Working Through a Nanobody Interface on an Arsenate Reductase Family Protein

The target is an arsenate reductase family protein, and the sequence shown may be one domain of it: MALDFYWYPKCGTCRKAKKWLEDHGKEINGIHIAEQPPSKEKLKELYEKSGLELKKFFNTSGQKYRELGLKDKLQSMSEDEQLELLASDGMLIKRPITTDGSKVTVGFKEDQFKTYWL
The binder is a nanobody, numbered like the target straight along the chain shown, and its first parent sequence is: QVQLQESGGGLVQTGGSLRLSCKASGRTSGISAMAWSRQAPGKQREFVASILRRNGITYYSGSVKGRFTVSRDNAKETVYLQMNDLKPEDSAVYYCAAVVYDDDDDDDDAHVYWGRGTQVTVSS

This is the structural model for those sequences.
Amino acid sequence: MALDFYWYPKCGTCRKAKKWLEDHGKEINGIHIAEQPPSKEKLKELYEKSGLELKKFFNTSGQKYRELGLKDKLQSMSEDEQLELLASDGMLIKRPITTDGSKVTVGFKEDQFKTYWL
Amino acid sequence: QVQLQESGGGLVQTGGSLRLSCKASGRTSGISAMAWSRQAPGKQREFVASILRRNGITYYSGSVKGRFTVSRDNAKETVYLQMNDLKPEDSAVYYCAAVVYDDDDDDDDAHVYWGRGTQVTVSS
Repeated sequence: MALDFYWYPKCGTCRKAKKWLEDHGKEINGIHIAEQPPSKEKLKELYEKSGLELKKFFNTSGQKYRELGLKDKLQSMSEDEQLELLASDGMLIKRPITTDGSKVTVGFKEDQFKTYWL
Repeated sequence: QVQLQESGGGLVQTGGSLRLSCKASGRTSGISAMAWSRQAPGKQREFVASILRRNGITYYSGSVKGRFTVSRDNAKETVYLQMNDLKPEDSAVYYCAAVVYDDDDDDDDAHVYWGRGTQVTVSS
């Protein structure tokens, strides 16, 4: 029962999350968000299952986010437009995203992972 | 900062029922989900159930699905765990957790607040 794990391997936070899951006996199916970006439909599914505001799916510390001026633009975009944008460039996606097909977490904090993935 | 208070634990016979409550107080507006975990002696803490604040969707571990029901009363900032058909294997300290995201645009990471736990003991 492997977890789907959407990550960018050069991201330090992603590597910490992956190690944490492996240290706790979880099998993971890593999906490279830049090489295998999730579809708009998959992102919508993840978003709806997460219970989070859609803005939490954006990598706000990323260069692409800043270059596109998204801090000032997201609130004027529909959810459909935001999902399309996330699907257009995997470097815009907040990572890691972890799911068992039902529950979804975005980002990594040890206490959050203890809550959902043990 | 969020404070959580569990109640409703106790001793019950196999096949019995208990209802746990968890009241959240403090800065509760940022709560994205409430969850129940449990820990038996000598075992790792494990996920039991959760409920999302925004859409009310619930998730259950396989070991409790069909027997336990998580629900909420948002007006009281309270989440419940109805535990039916209890088994000795369900004996554990049950912990309530609140998963909180900051409103700050620059820091999206979740913070988790835990309650002190409530003991559930299921006798043979």
Every structure and every change in binding described here is a computational model's prediction; none of it was observed in an experiment.

What happens when the parent sequence takes R54E/Y101E/D106N, one replacement in the CDR2 loop and two in CDR3? The variant is much less likely to bind, by the model, and the parent sequence stays. In the parent, the side chain of R54 hydrogen-bonds to the target's Y47. Y101 lies against the target's L52 and K56 and hydrogen-bonds to Q112 and to the backbone of V106, while D106 has no steady partner. With all three changed, the model finds no placement it trusts. Two residues with target contacts change at once, so this result alone cannot say which matters more.

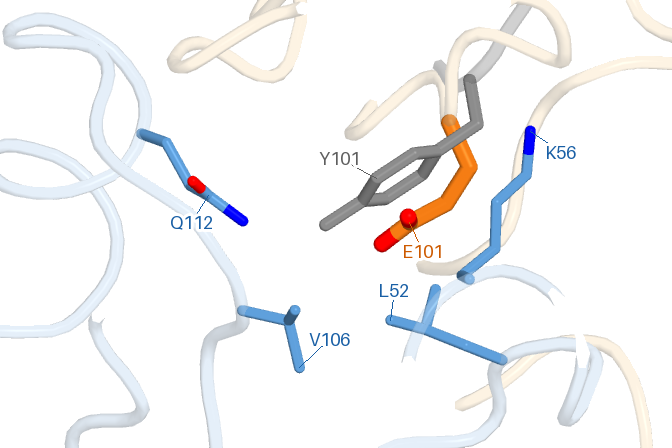
Y101E laid onto the parent's pose, with the old side chain gray, the new one orange, and target residues L52, K56, V106 and Q112 blue. Dashes in these pictures mark polar contacts in a single prediction; the text goes by what most predictions agree on, which may be fewer bonds.

Suppose the parent sequence takes only Y101E, in CDR3. How does it fare? It too is much less likely to bind, by the model, so the parent is unchanged. This single replacement is enough to leave the model without a dependable pose. Glutamate's negative charge might have suited the target's K56, but it brings no aromatic ring, and the loss of that ring against L52 and K56 probably matters more.

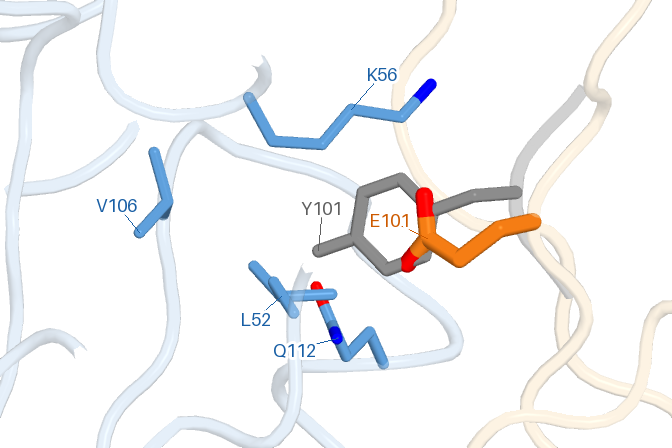
Y101E, with target residues L52, K56, V106 and Q112.

D109E, also in CDR3, keeps the negative charge and lengthens the side chain. Does the parent sequence gain or lose by it? It loses: the model rates the variant less likely to bind, and D109 is kept. In the parent, D109 forms a salt bridge with the target's K94 and touches K109. E109 rests on F108 and K109, but the salt bridge to K94 is gone. The charge is the same, so the extra length is the likely problem.

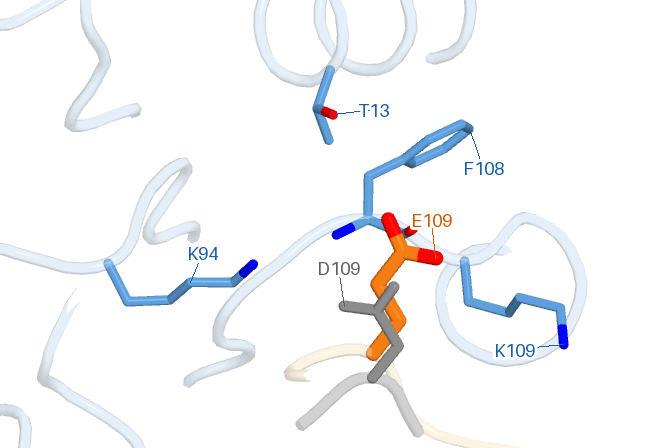
D109E, with target residues T13, K94, F108 and K109.

What if R54 in CDR2 becomes tyrosine, as R54Y? The variant is much less likely to bind, by the model, and the parent sequence keeps its arginine. R54 hydrogen-bonds to the target's Y47, and with Y54 the predicted complex loses any reliable arrangement. Tyrosine can also hydrogen-bond, so the missing positive charge may be what counts.

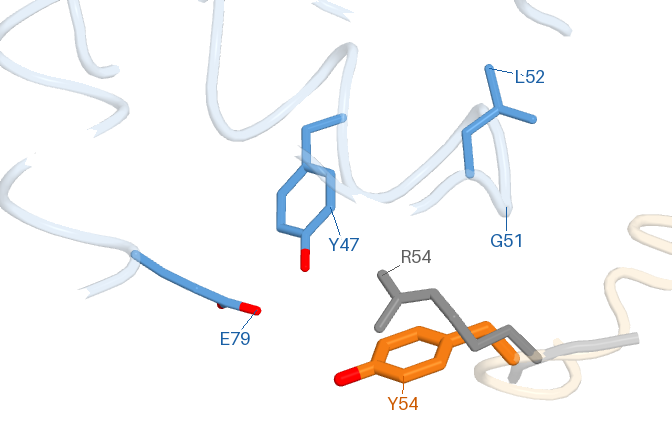
R54Y, with target residues Y47, G51, L52 and E79.

In CDR1, S32V trades a small polar side chain for a small greasy one. What does the model make of it? The variant is more likely to bind, by the model, and V32 joins the parent sequence. S32 has only a marginal contact with the target's L52, whereas V32 sits firmly against it. A hydrophobic side chain beside a leucine is a plausible reason for the gain.

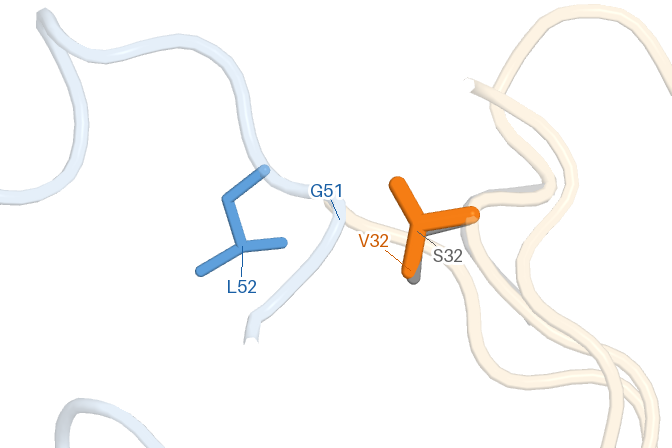
S32V, with target residues G51 and L52.

Now the parent takes L52Q in CDR2 together with A110P and H111D in CDR3. Better, worse or level? Better: the variant is more likely to bind, by the model, and all three replacements are carried forward. The binder's L52 rests on the target's S50 and G51; Q52 stays on G51 and adds hydrogen bonds to the backbone of K49 and G51. P110 keeps A110's contact with the target's Q112. H111 has no steady partner, but D111 forms a salt bridge with the target's K109. There are losses too, as Y101 gives up its hydrogen bonds to V106 and Q112, and D102 its backbone hydrogen bond to K56. The new polar and charged contacts may outweigh these, but the three replacements cannot be credited separately.

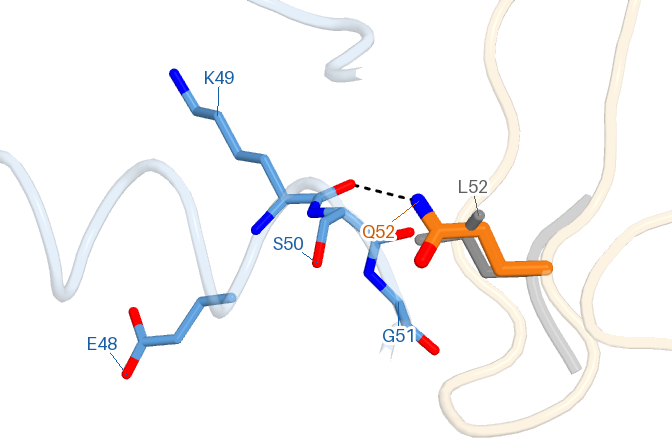
L52Q, with target residues E48, K49, S50 and G51.

Would Q52H/I57L, both in CDR2, move the parent sequence further? Hardly: by the model the variant is about as likely to bind as before, and neither replacement is kept. H52 swaps Q52's hydrogen bonds for one to the backbone of the target's S50, and touches Y116 as well as G51. L57 now rests on K49, where I57 had only a slight contact with E48. Meanwhile R54 loses a hydrogen bond to the backbone of the target's L52. Gains and losses may simply cancel.

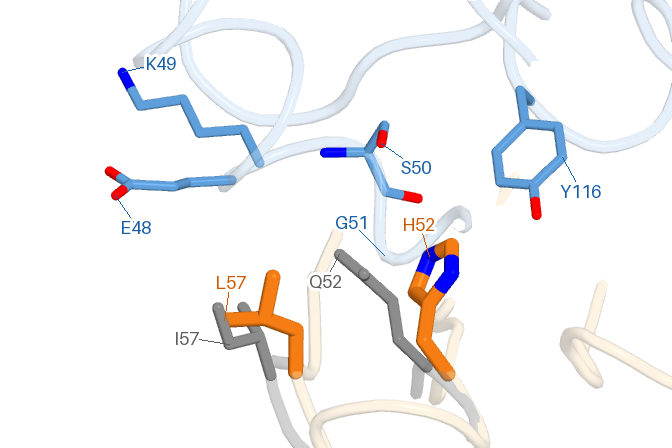
Q52H and I57L, with target residues E48, K49, S50, G51 and Y116.

Consider V32D in CDR1 with D109Y in CDR3. Where does that pair leave the binder? It is less likely to bind, by the model, and the parent sequence stands. D32 still touches the target's L52. Y109 keeps contact with K94 but loses the salt bridge to it, along with the contacts to G107, F108 and K109. Y101 regains its hydrogen bonds to Q112 and the V106 backbone, which evidently does not make up the difference. Losing a negative charge beside lysines is a likely cause, though V32D may share the blame.

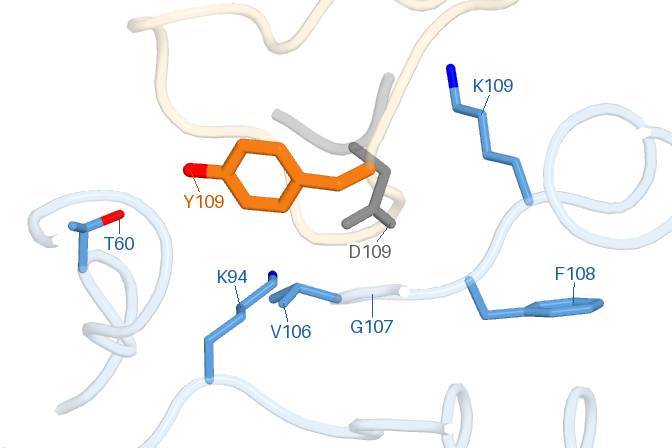
D109Y, with target residues T60, K94, V106, G107, F108 and K109.

What follows from S50N/R54T in CDR2 plus D109E in CDR3? The variant is less likely to bind, by the model, and nothing is carried forward. N50 gains a hydrogen bond to the backbone of the target's T115, and E109 this time keeps the salt bridge with K94. T54, however, has only a faint contact with G51, where R54 also bonds to the backbone of L52. The whole pose shifts, and the framework residues Q44 and F47 lose their contacts with L118, K103 and Y116. Threonine is short and uncharged, so it may be a poor stand-in for arginine, but the three changes are not separated.

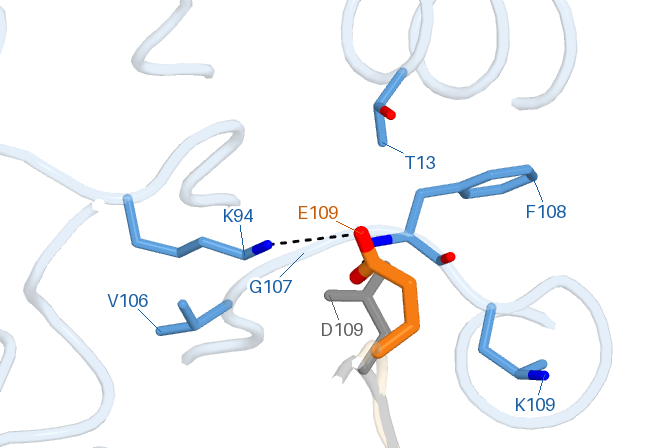
D109E, with target residues T13, K94, V106, G107, F108 and K109.

The next variant pairs R53K in CDR2 with D108G in CDR3. Is it an improvement? Yes, it is more likely to bind, by the model, and both replacements enter the parent sequence. The contacts do not plainly say why. Neither R53 nor K53 has a steady partner, and G108 gives up D108's salt bridge with the target's K56. Q52 also loses its hydrogen bond to the K49 backbone, while the backbone of D107 gains one to K94. Perhaps flexible glycine lets the loop settle more easily.

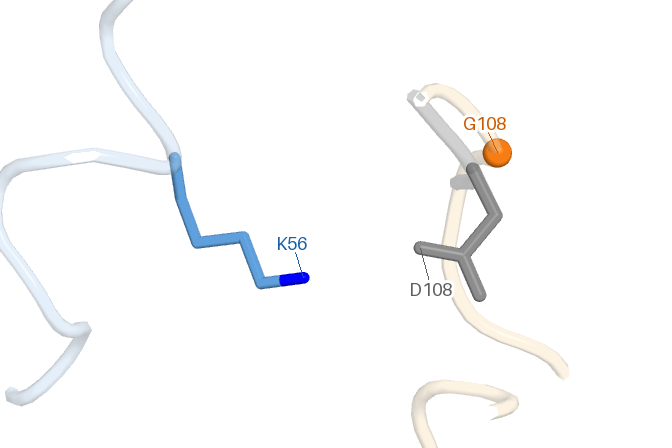
D108G, with target residue K56.

How does the parent sequence take A35Y in CDR1 with D107M/V112I in CDR3? Badly: the variant is much less likely to bind, by the model, and is set aside. A35 only grazes the target's T115. D107 rests on S61 and hydrogen-bonds to K94 through its backbone, and V112 lies against the target's D111 and Q112. After the changes no trustworthy pose remains. Tyrosine's bulk in place of alanine could be the trouble, but nothing here isolates it.

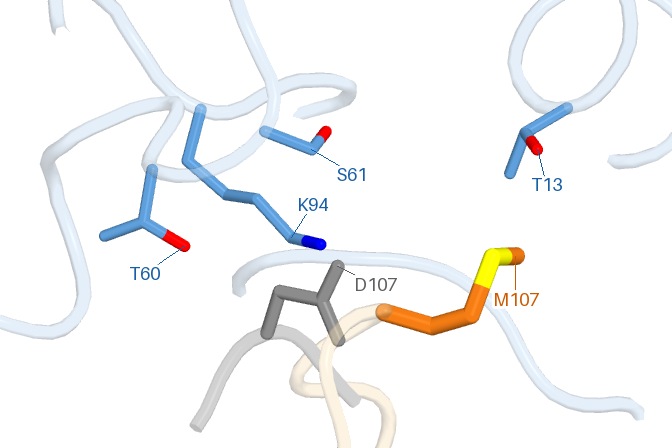
D107M laid onto the parent's pose, with target residues T13, T60, S61 and K94.

Y59F, in CDR2, removes a single hydroxyl group. What does that cost? Almost nothing: the variant is about as likely to bind, by the model, and the parent keeps Y59. The hydrogen bonds from Y59 to the backbone of the target's K49 and S102 disappear, but F59 still lies on S102 and K103. Q52 also regains its bond to the K49 backbone. The shared aromatic ring may do most of the work.

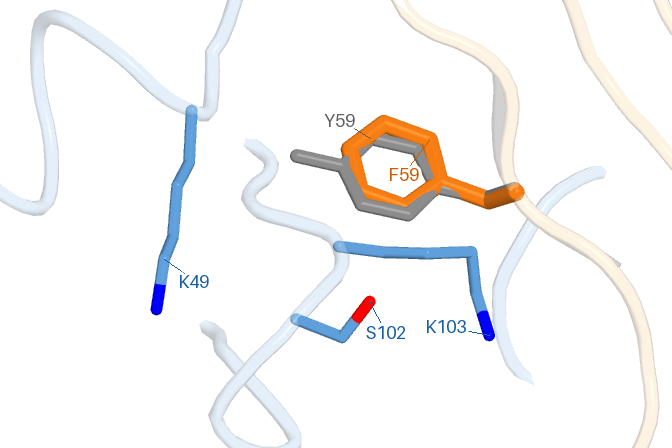
Y59F, with target residues K49, S102 and K103.

And D107G/V112K, both in CDR3? This variant is much less likely to bind, by the model, so the parent sequence does not change. D107's contact with the target's S61 and V112's with D111 and Q112 are no longer predicted with any assurance. Exchanging a compact hydrophobic valine for a long charged lysine may be harmful, but the effect of D107G cannot be told apart from it.

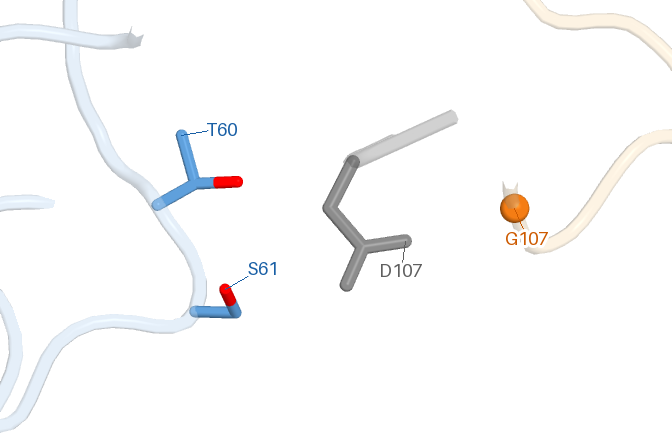
D107G laid onto the parent's pose, with target residues T60 and S61.

What does D106L do, swapping an acid for a greasy side chain in CDR3? Little: the model sees the variant as about equally likely to bind, and D106 remains. Both D106 and L106 come only marginally near the target's K56 and T60, so there is probably little to gain or lose here. R54 loses its salt bridge with the target's E79, without a clear penalty.

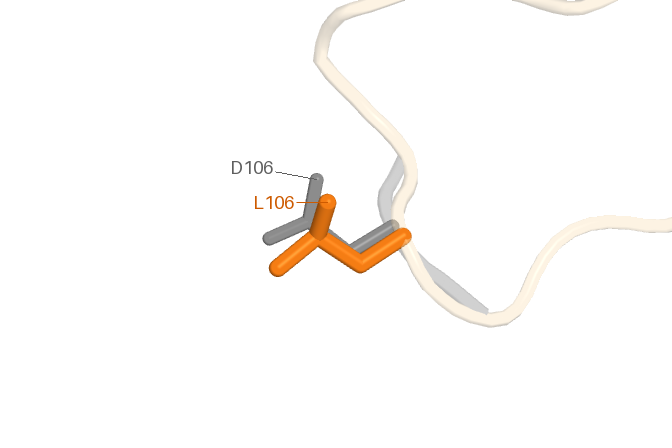
D106L, where no target residue is close enough to be drawn.

Finally, V32Y puts a large aromatic side chain in CDR1. Does the added reach help? No, the variant is less likely to bind, by the model, and V32 stays. Y32 actually gains contacts, with a hydrogen bond to the backbone of the target's S50 and packing on G51 as well as L52. But R54 loses its hydrogen bond to Y47, its salt bridge with E79 and its contact with E53. Tyrosine's size may disturb that neighboring network.

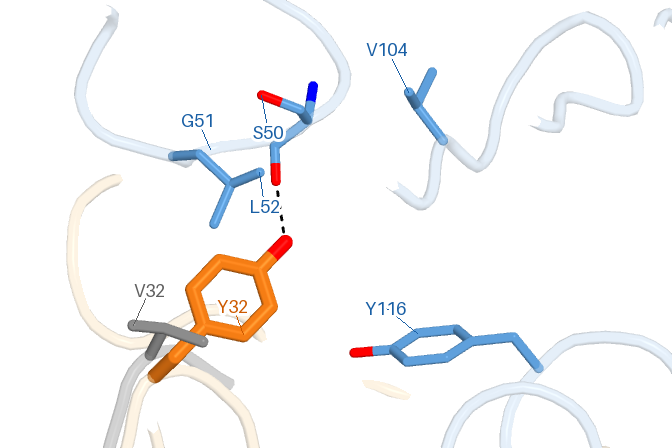
V32Y, with target residues S50, G51, L52, V104 and Y116.

The best design is therefore the parent sequence that carries S32V, L52Q, R53K, D108G, A110P and H111D. By the model it is much more likely to bind than the starting nanobody, and its predicted interface is a confident one: QVQLQESGGGLVQTGGSLRLSCKASGRTSGIVAMAWSRQAPGKQREFVASIQKRNGITYYSGSVKGRFTVSRDNAKETVYLQMNDLKPEDSAVYYCAAVVYDDDDDDGDPDVYWGRGTQVTVSS

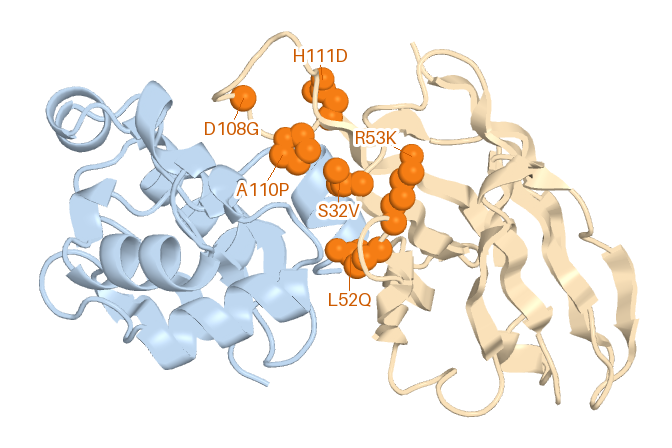
The whole final complex, target pale blue and binder pale orange, with the side chains that differ from the start as orange spheres.

What does this target want from a binder? The predictions favor an aromatic tyrosine at 101, against the target's L52 and K56; glutamate there fails even alone. They favor arginine at 54, which in the final model reaches the target's Y47, L52 backbone and E79. Tyrosine fails there alone, and variants with glutamate or threonine also lose, though in company. At 109 they favor aspartate, facing K94 and K109. Glutamate does worse alone, and it and tyrosine also do worse in combinations. At 32 a small hydrophobic side chain suits the target's L52 better than serine or bulky tyrosine.

Other preferences are less certain. Glutamine at 52, proline at 110 and aspartate at 111 arrive together, so their shares are unknown, as are those of K53 and G108. Position 59 accepts tyrosine or phenylalanine, and 106 seems tolerant. D107 and V112 are best left alone, since both variants that change them together fail, although neither is tested singly. The framework residues Q44, F47 and W114 touch the target's K103, T115, Y116 and L118 but are never replaced, so their importance is only presumed. Above all, the predictions advise against judging a replacement by its own new contacts: V32Y gains several and still does worse.